# An antibody Fv against a Pseudomonas LuxR-type helix-turn-helix protein

The target is an HTH luxR-type domain-containing protein from Pseudomonas, possibly just one domain of it.

Target sequence: MNIATITAGNWAGSLGRGLAPRELEATLYAANDLTAKEIARLMGITPGAVSKRLDDAKFKLGVRSIRGLVMEAFKRGLIHTFTPDPQQQNSDCEGVFLA

Starting design: VH: EVQLQESGPSLVKPSQTLSLTCSVTGDSDDDYEWSWIRKFPGNKLEYMGYIDGEGDIEYHPSLKSRISITRDTSKNQYYLQLNSVTTEDTATYYCARISDDYWGQGTSVTVSS VL: DIVLTQSPATLSVTPGDSVSLSCRASQSIENNLHWYQQKSHESPRLLIKYASTLESGIPSRFSGSGSGTDFTLSINSVETEDFGMYFCQQRRGKLRTFGGGTKLEIK

Co-folded model of the target and the binder:
Amino acid sequence: MNIATITAGNWAGSLGRGLAPRELEATLYAANDLTAKEIARLMGITPGAVSKRLDDAKFKLGVRSIRGLVMEAFKRGLIHTFTPDPQQQNSDCEGVFLA
Amino acid sequence: EVQLQESGPSLVKPSQTLSLTCSVTGDSDDDYEWSWIRKFPGNKLEYMGYIDGEGDIEYHPSLKSRISITRDTSKNQYYLQLNSVTTEDTATYYCARISDDYWGQGTSVTVSS
Amino acid sequence: DIVLTQSPATLSVTPGDSVSLSCRASQSIENNLHWYQQKSHESPRLLIKYASTLESGIPSRFSGSGSGTDFTLSINSVETEDFGMYFCQQRRGKLRTFGGGTKLEIK
């Protein structure tokens, strides 16, 4: 798949899958446990605008909380974790979730 | 259709205060951060700081003691003040809304005696 | 403070050449690296966001790659309108910073 993605830490999100680009971006950062203020700085918008984007995403996915949003986006495949390339694991990929 | 326009003096004497205005048309939304960036002779860019629609402000550490960024929402204008200028502050100054790539055309400021 | 180092400082090429410009960050910025073009007498223009996502309206001959600390902007078959300055910018830190720039000039 050569679809453009957004990554933050060990999470990635796929564009064009039902959330608006800014909603997906905010959701991805929320999956990395960033606060609205931290997300705002990354996106170049206000914390209030981040909250609006997350609220819109929650409405679109039918959930009520940020935790619910992240879980539902993951369940639907809009965001996902990734495992480092096995050839790279022995150098710097600590902290990757290995279930 | 958002347009940004910088205005202010083109010549400022050393030790004086540089004051610039960014006028915005076509959008009065409070959702955005508004940045000041300058380009030095020699084509180097410096991000000077920002103010957002909620009043949050951050400044480049090297400028923090002499920079002030403010806004007037009723006029949809954003202001830069840089105190105690020297010839090293000679630059083209831009205001920008970085999140979606809107820039003013830039205003050239020379600091000299 | 996150420092971005761009290399080379100047790159002289003939139209039709393919080129790569480097940007290195002083610490990991994940994919929060953006590329700008600035032509003479114009304001900067965003080309690539988040290391590899092409901005709307930018020709497909531009592409970006990298993550962490090492990033590359590639131009496949340079055209005459591509000459000018190229800057990387990081948005991971509390304050945005720019790289020192690469001048792409006609040979």

Residues are numbered sequentially along each chain, not by an antibody scheme. All structures and binding effects here come from computation rather than measurement.

The starting heavy chain lies along target residues 41 to 52. Heavy Glu33 and Tyr50 meet target Arg41, while heavy Asp31, Asp52 and Glu54 gather around target Thr46. The light chain reaches target Thr7 to Gly9, Glu25 and Arg41. Each variant is built on, and compared with, the current lead.

## Light CDR2 and CDR3

Q: Is binding impaired by light Tyr50Asn + Thr53Asp + Arg96Thr?

A: Not at all; it is predicted to be greatly enhanced. The pose shifts. Light Tyr50 hydrogen-bonded to target Glu25, whereas Asn50 bonds to the backbone of target Thr7. Light Asp53, replacing a barely engaged threonine, bonds to both the backbone and side chain of Thr7. Light Thr96 gives up a backbone hydrogen bond to target Arg41 but removes a positive charge beside it. Any of these may contribute, and all three swaps carry forward in the new lead.

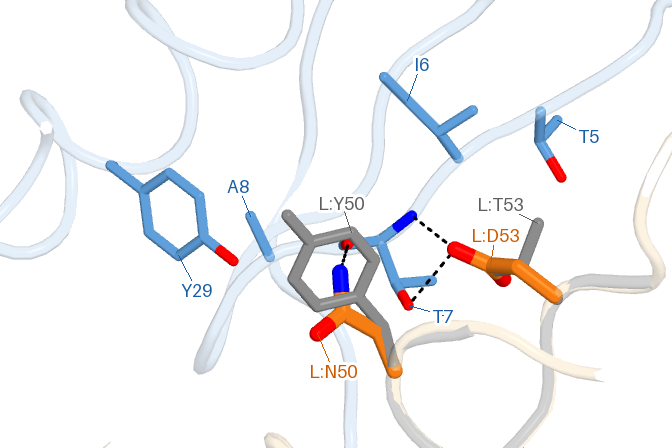
Light Tyr50Asn + Thr53Asp near target Thr5 to Ala8 and Tyr29, with the old binder laid onto the new pose, old side chains gray, new ones orange and target residues blue. Each close-up shows one of several predicted models, with close polar atoms joined by dashes; the text counts only contacts that most of the models share.

## The heavy loops around target Arg41 and Thr46

Q: Can heavy Asp31Tyr be regarded as beneficial for engaging the target?

A: No, it is predicted to be highly detrimental. Tyrosine keeps the backbone hydrogen bond to target Thr46 and the contact with Ala49, but loses aspartate's salt bridges to target Lys52 and Arg53. This basic patch apparently prefers an acidic partner.

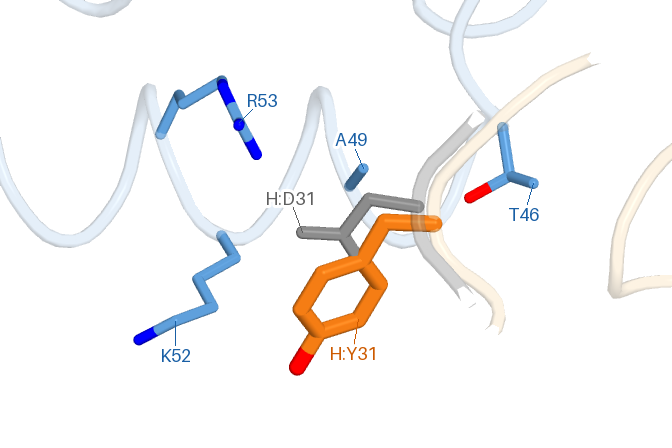
Heavy Asp31Tyr with target Thr46, Ala49, Lys52 and Arg53.

Q: Verdict on heavy Tyr50Ile?

A: Strongly detrimental, as modelled. The tyrosine in heavy CDR2 rests against target Arg41, while isoleucine makes no lasting contact. Aromatic rings pair well with arginine, and a shorter, branched side chain probably cannot reach it.

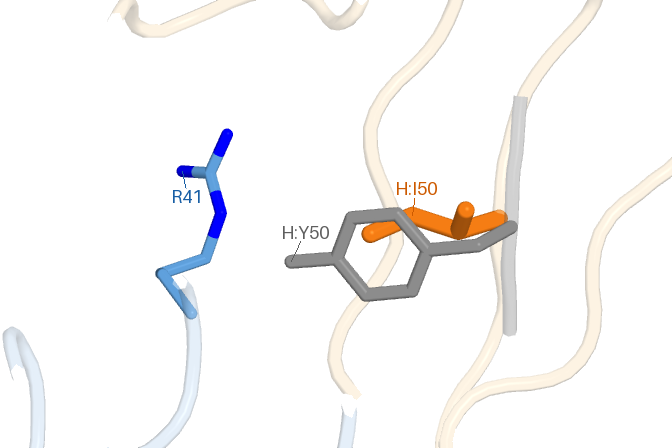
Heavy Tyr50Ile beside target Arg41.

Q: Does heavy Glu33Arg + heavy Ser99Tyr + light Thr96Pro improve or worsen binding?

A: It worsens predicted binding sharply. Heavy Arg33 keeps the backbone bond to target Gly44, but puts a positive charge where glutamate formed a salt bridge with Arg41. Heavy Tyr99 trades a hydrogen bond to target Arg22 for one to Glu25 and adds packing, while light Pro96 makes no consistent contact. The charge reversal is a plausible culprit, though it is not tested alone.

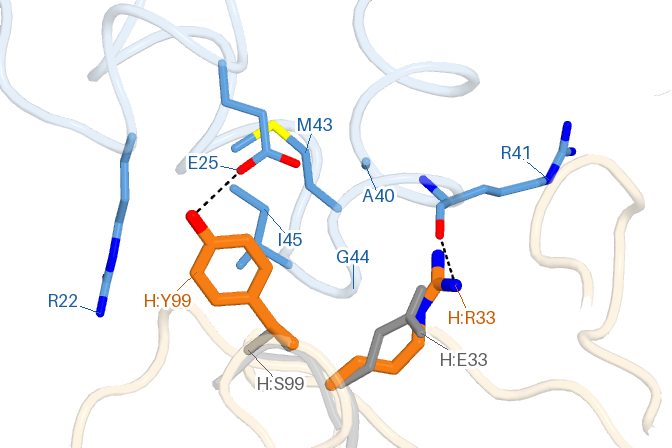
Heavy Glu33Arg + Ser99Tyr among target Arg22, Glu25, Arg41 and Met43 to Ile45.

Q: Should heavy Tyr50Val go into the affinity-maturation round?

A: No; it is predicted to undermine binding severely. The complex cannot be modelled reliably, so there are no new contacts to read. Valine is smaller still than isoleucine, which fits a need to reach target Arg41.

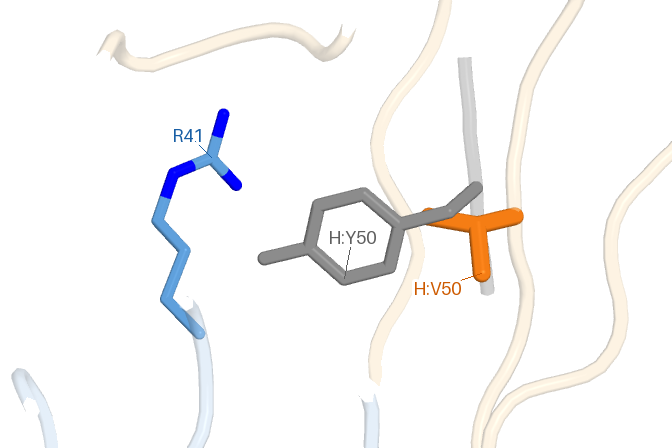
Heavy Tyr50Val with target Arg41.

## The CDR3 loops and heavy CDR1 and CDR2

Q: Does the light Arg92Leu variant lose affinity for the target?

A: Yes, predicted affinity falls. Both side chains lie against target Leu42 from light CDR3, so the contacts do not explain the loss.

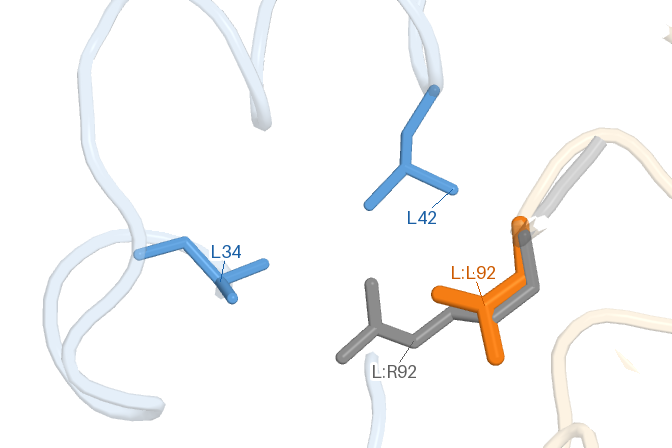
Light Arg92Leu near target Leu34 and Leu42.

Q: Is binding impaired by heavy Asp31Val?

A: Yes, the prediction is that it is impaired. Like tyrosine, valine retains target Thr46 and Ala49 but forfeits both salt bridges. The penalty is smaller than with tyrosine, yet two very different uncharged side chains now point to the value of the negative charge.

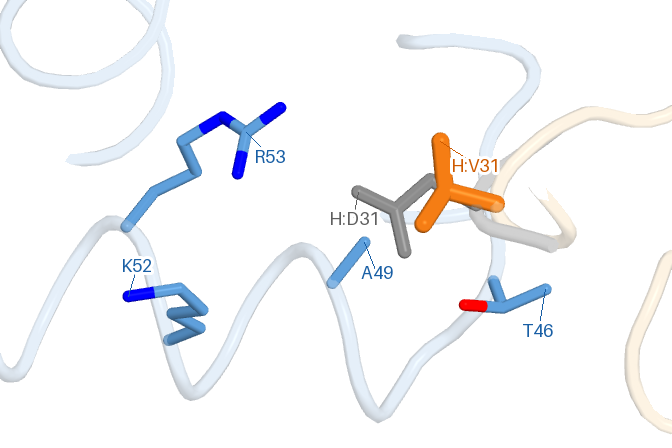
Heavy Asp31Val facing target Thr46, Ala49, Lys52 and Arg53.

Q: Can heavy Tyr32Gly + heavy Gly53Ser + light Thr96Tyr be considered beneficial?

A: No, the set is computed to be detrimental. Heavy Gly32 lacks the ring that leaned on target Ile45, and heavy Ser53 only grazes target Thr46, as glycine did. Light Tyr96 gains packing and a backbone hydrogen bond at target Arg41, but heavy Glu33 stops packing there, and heavy Asp31 loses its bridge to target Lys52. The blame cannot be assigned to one swap.

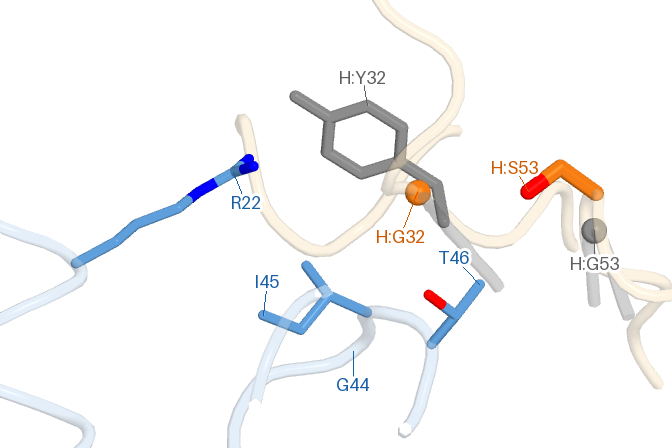
Heavy Tyr32Gly + Gly53Ser with target Arg22 and Gly44 to Thr46.

Q: Verdict on heavy Asp100Lys?

A: Highly detrimental, by prediction. No dependable pose emerges. The aspartate in heavy CDR3 only brushes target Arg22, but a lysine there might repel that arginine or disturb the loop itself.

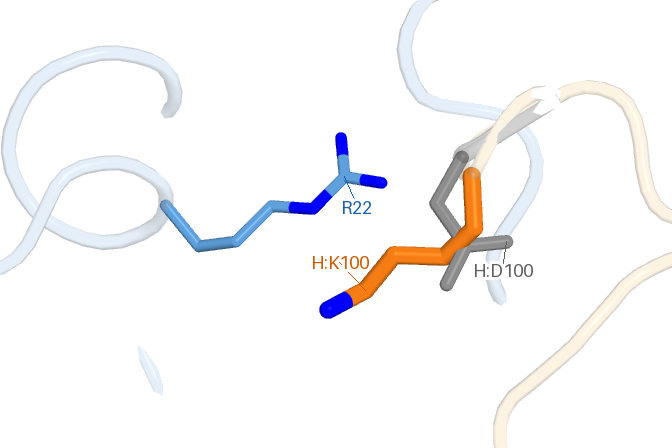
Heavy Asp100Lys near target Arg22.

## The target's N-terminal strand and residues 41 to 48

Q: Can you tell me whether light Asp53Ser improves or worsens binding?

A: It worsens it in the model. Aspartate contacts target Ile6 and Thr7 and hydrogen-bonds to the latter's backbone and side chain, whereas serine merely skims the strand. This single swap suggests that the carboxylate's hold on Thr7 matters.

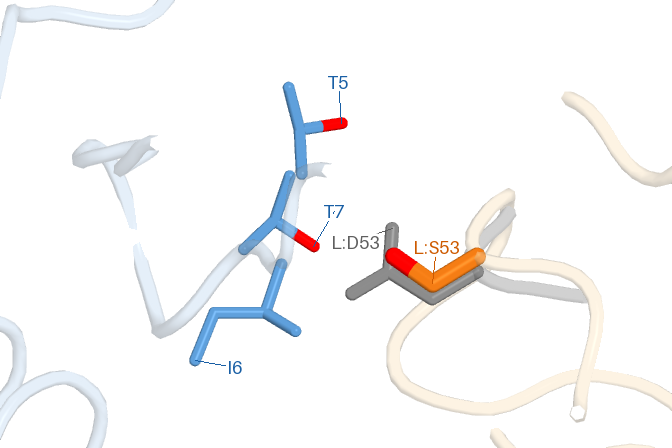
Light Asp53Ser alongside target Thr5, Ile6 and Thr7.

Q: Should heavy Tyr50Met + light Asn50Asp + light Asp53Ala go into affinity maturation?

A: No; the combination is expected to weaken binding. Heavy Met50 still reaches target Arg41. However, both light swaps give up hydrogen bonds to target Thr7, and light Asp50 sits near the like-charged target Glu25. The light-chain losses are a likely cause, but methionine's own effect remains unknown.

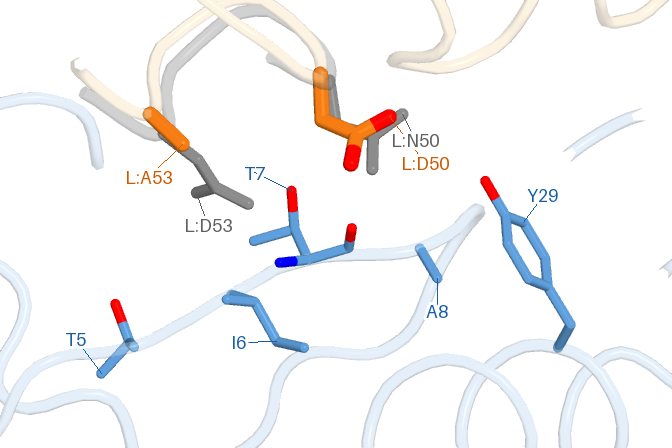
Light Asn50Asp + Asp53Ala with target Thr5 to Ala8 and Tyr29.

Q: Does the heavy Ser99Pro variant lose affinity?

A: No, predicted affinity is about the same. Serine's hydrogen bond to target Arg22 and contact with Gly44 give way to proline packing against Met43. Heavy Asp100 gains a salt bridge to Arg22, perhaps offsetting this and other lost contacts. The current lead keeps its serine.

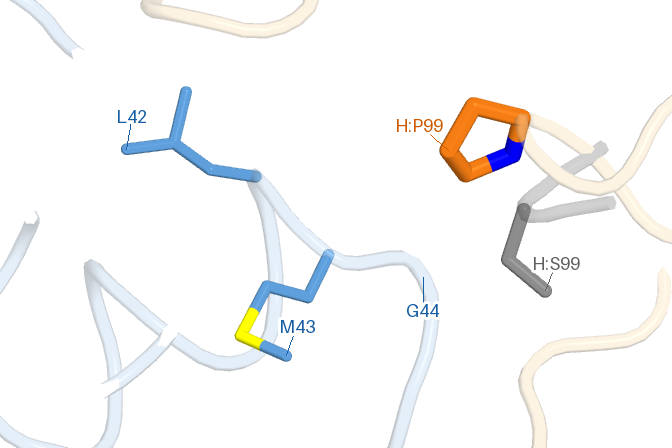
Heavy Ser99Pro by target Leu42, Met43 and Gly44, with the old binder laid onto the new pose.

Q: Is binding impaired by heavy Tyr50Glu + Asp52Ile + Glu54Phe?

A: Yes, it is predicted to be badly impaired. Heavy Glu50 replaces ring packing with a salt bridge to target Arg41, and heavy Ile52 touches target Ile45 as well as Thr46. Heavy Phe54, though, loses glutamate's hydrogen bonds to target Thr46 and the Gly48 backbone and finds no stable partner. The new contacts apparently cannot cover the combined losses.

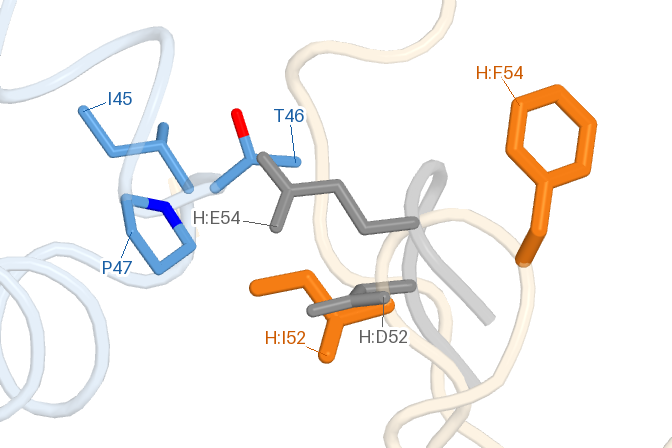
Heavy Glu54Phe + Asp52Ile near target Ile45, Thr46 and Pro47, with the old binder laid onto the new pose.

Q: Can light Asn50Tyr be regarded as beneficial?

A: No, this reversion is predicted to be very detrimental. The pose shifts, and tyrosine touches target Ile6 and bonds to Glu25 instead of the Thr7 backbone. Light Lys49 loses its salt bridge to Glu25, and light Asn31 lets go of target Gly9. The compact asparagine seems to let its neighbours settle against the target.

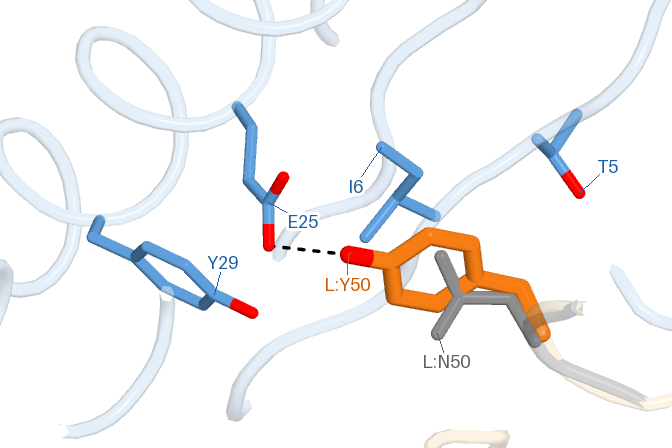
Light Asn50Tyr among target Thr5, Ile6, Glu25 and Tyr29, with the old binder laid onto the new pose.

Q: Verdict on heavy Ser99Phe + light Lys49Phe + light Asn50Thr?

A: Strongly detrimental in the computation, with no trustworthy pose. The swaps remove side chains that bonded to target Arg22, Glu25 and Thr7, respectively. Lost polar pairings or added bulk could be responsible, but the three effects cannot be separated.

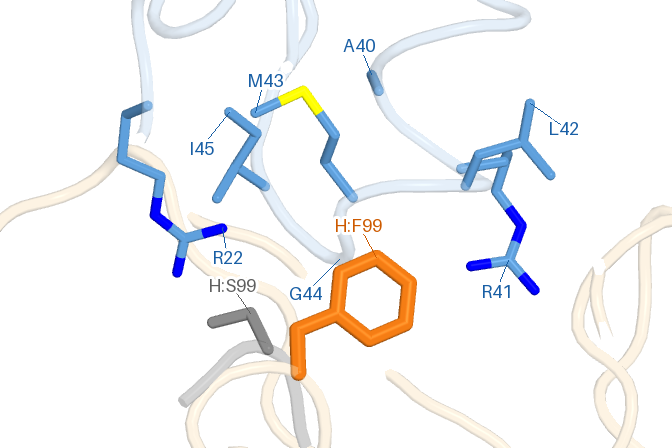
Heavy Ser99Phe with target Arg22 and Ala40 to Ile45, the variant laid onto the earlier design's pose.

## The CDR1 loops

Q: Does light Glu30Met improve or worsen binding?

A: It improves predicted binding. Glutamate hardly reached target Gly9, whereas methionine nestles against Gly9 and Asn32, suggesting that a flexible, nonpolar side chain suits this edge. Light Arg92 also gains a salt bridge to target Glu38, although heavy Asp31 loses the one to target Lys52. This variant becomes the current lead.

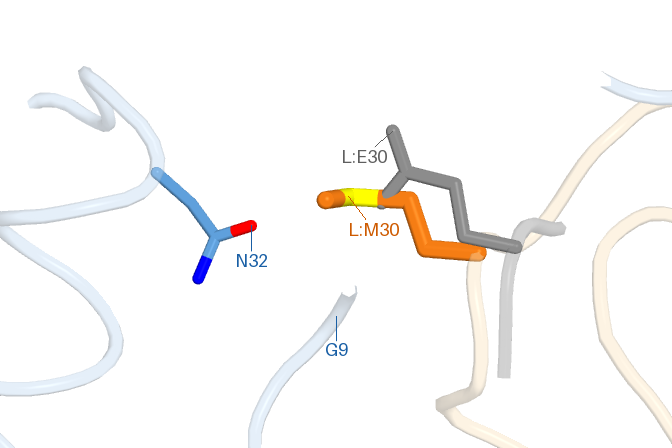
Light Glu30Met with target Gly9 and Asn32.

Q: Should heavy Asp31Gln + heavy Tyr32Pro + light Asn32Lys go into affinity maturation?

A: No; it is predicted to undermine binding greatly, and the model finds no convincing pose. The heavy swaps remove the charge paired with target Arg53 and the ring touching Arg22 and Ile45. The light swap puts a charge where asparagine met the hydrophobic target Leu42. Any of them could contribute.

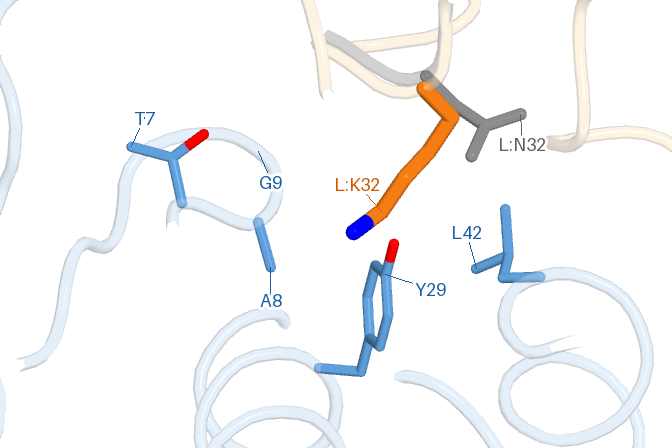
Light Asn32Lys near target Thr7 to Gly9, Tyr29 and Leu42, with the variant laid onto the earlier design's pose.

Q: Does the light Asn32Leu variant lose affinity?

A: No, it gains a great deal of predicted affinity. Both residues contact target Leu42, but leucine offers a nonpolar surface of similar size, probably a better match than an amide. Elsewhere, heavy Ser99 and light Gly66 gain hydrogen bonds to target Met43 and Asp85, respectively. The swap is carried forward.

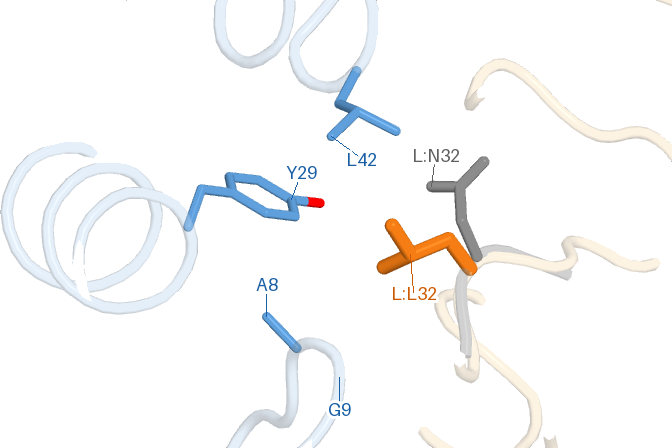
Light Asn32Leu among target Ala8, Gly9, Tyr29 and Leu42.

## What this target wants from a binder

The best design overall carries light Glu30Met + Asn32Leu + Tyr50Asn + Thr53Asp + Arg96Thr, with the heavy chain unchanged. It is predicted to bind far better than the starting design, with a confidently modelled interface.

Final design: VH: EVQLQESGPSLVKPSQTLSLTCSVTGDSDDDYEWSWIRKFPGNKLEYMGYIDGEGDIEYHPSLKSRISITRDTSKNQYYLQLNSVTTEDTATYYCARISDDYWGQGTSVTVSS VL: DIVLTQSPATLSVTPGDSVSLSCRASQSIMNLLHWYQQKSHESPRLLIKNASDLESGIPSRFSGSGSGTDFTLSINSVETEDFGMYFCQQRRGKLTTFGGGTKLEIK

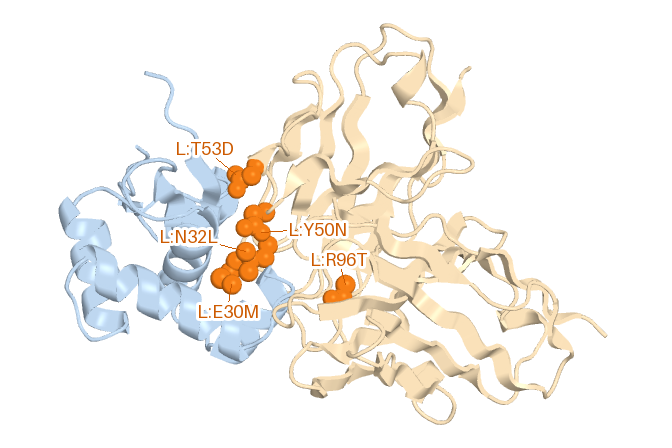
The final complex, with the target pale blue, the binder pale orange and side chains that differ from the start as orange spheres.

On the light chain, the predictions favor compact polar residues, Asn50 and Asp53, hydrogen-bonding to target Thr7. They favor nonpolar ones nearby: Leu32 against target Leu42, and Met30 against target Gly9 and Leu34. Light Arg92, which ends up paired with target Glu38, is preferred to leucine.

On the heavy chain, they favor an acid at position 31 facing target Lys52 and Arg53, the Tyr50 ring against target Arg41, and retaining Asp100 near target Arg22. Heavy Ser99 tolerates proline. Heavy Glu33, Tyr32 and Glu54 and light Lys49 also look worth keeping, and light Thr96 is part of a favorable set, but these are only changed in combination.

The predictions argue against short, branched residues at heavy 50, uncharged ones at heavy 31, tyrosine at light 50 and serine at light 53. More tentatively, they discourage new positive charges beside target Arg22 or Arg41.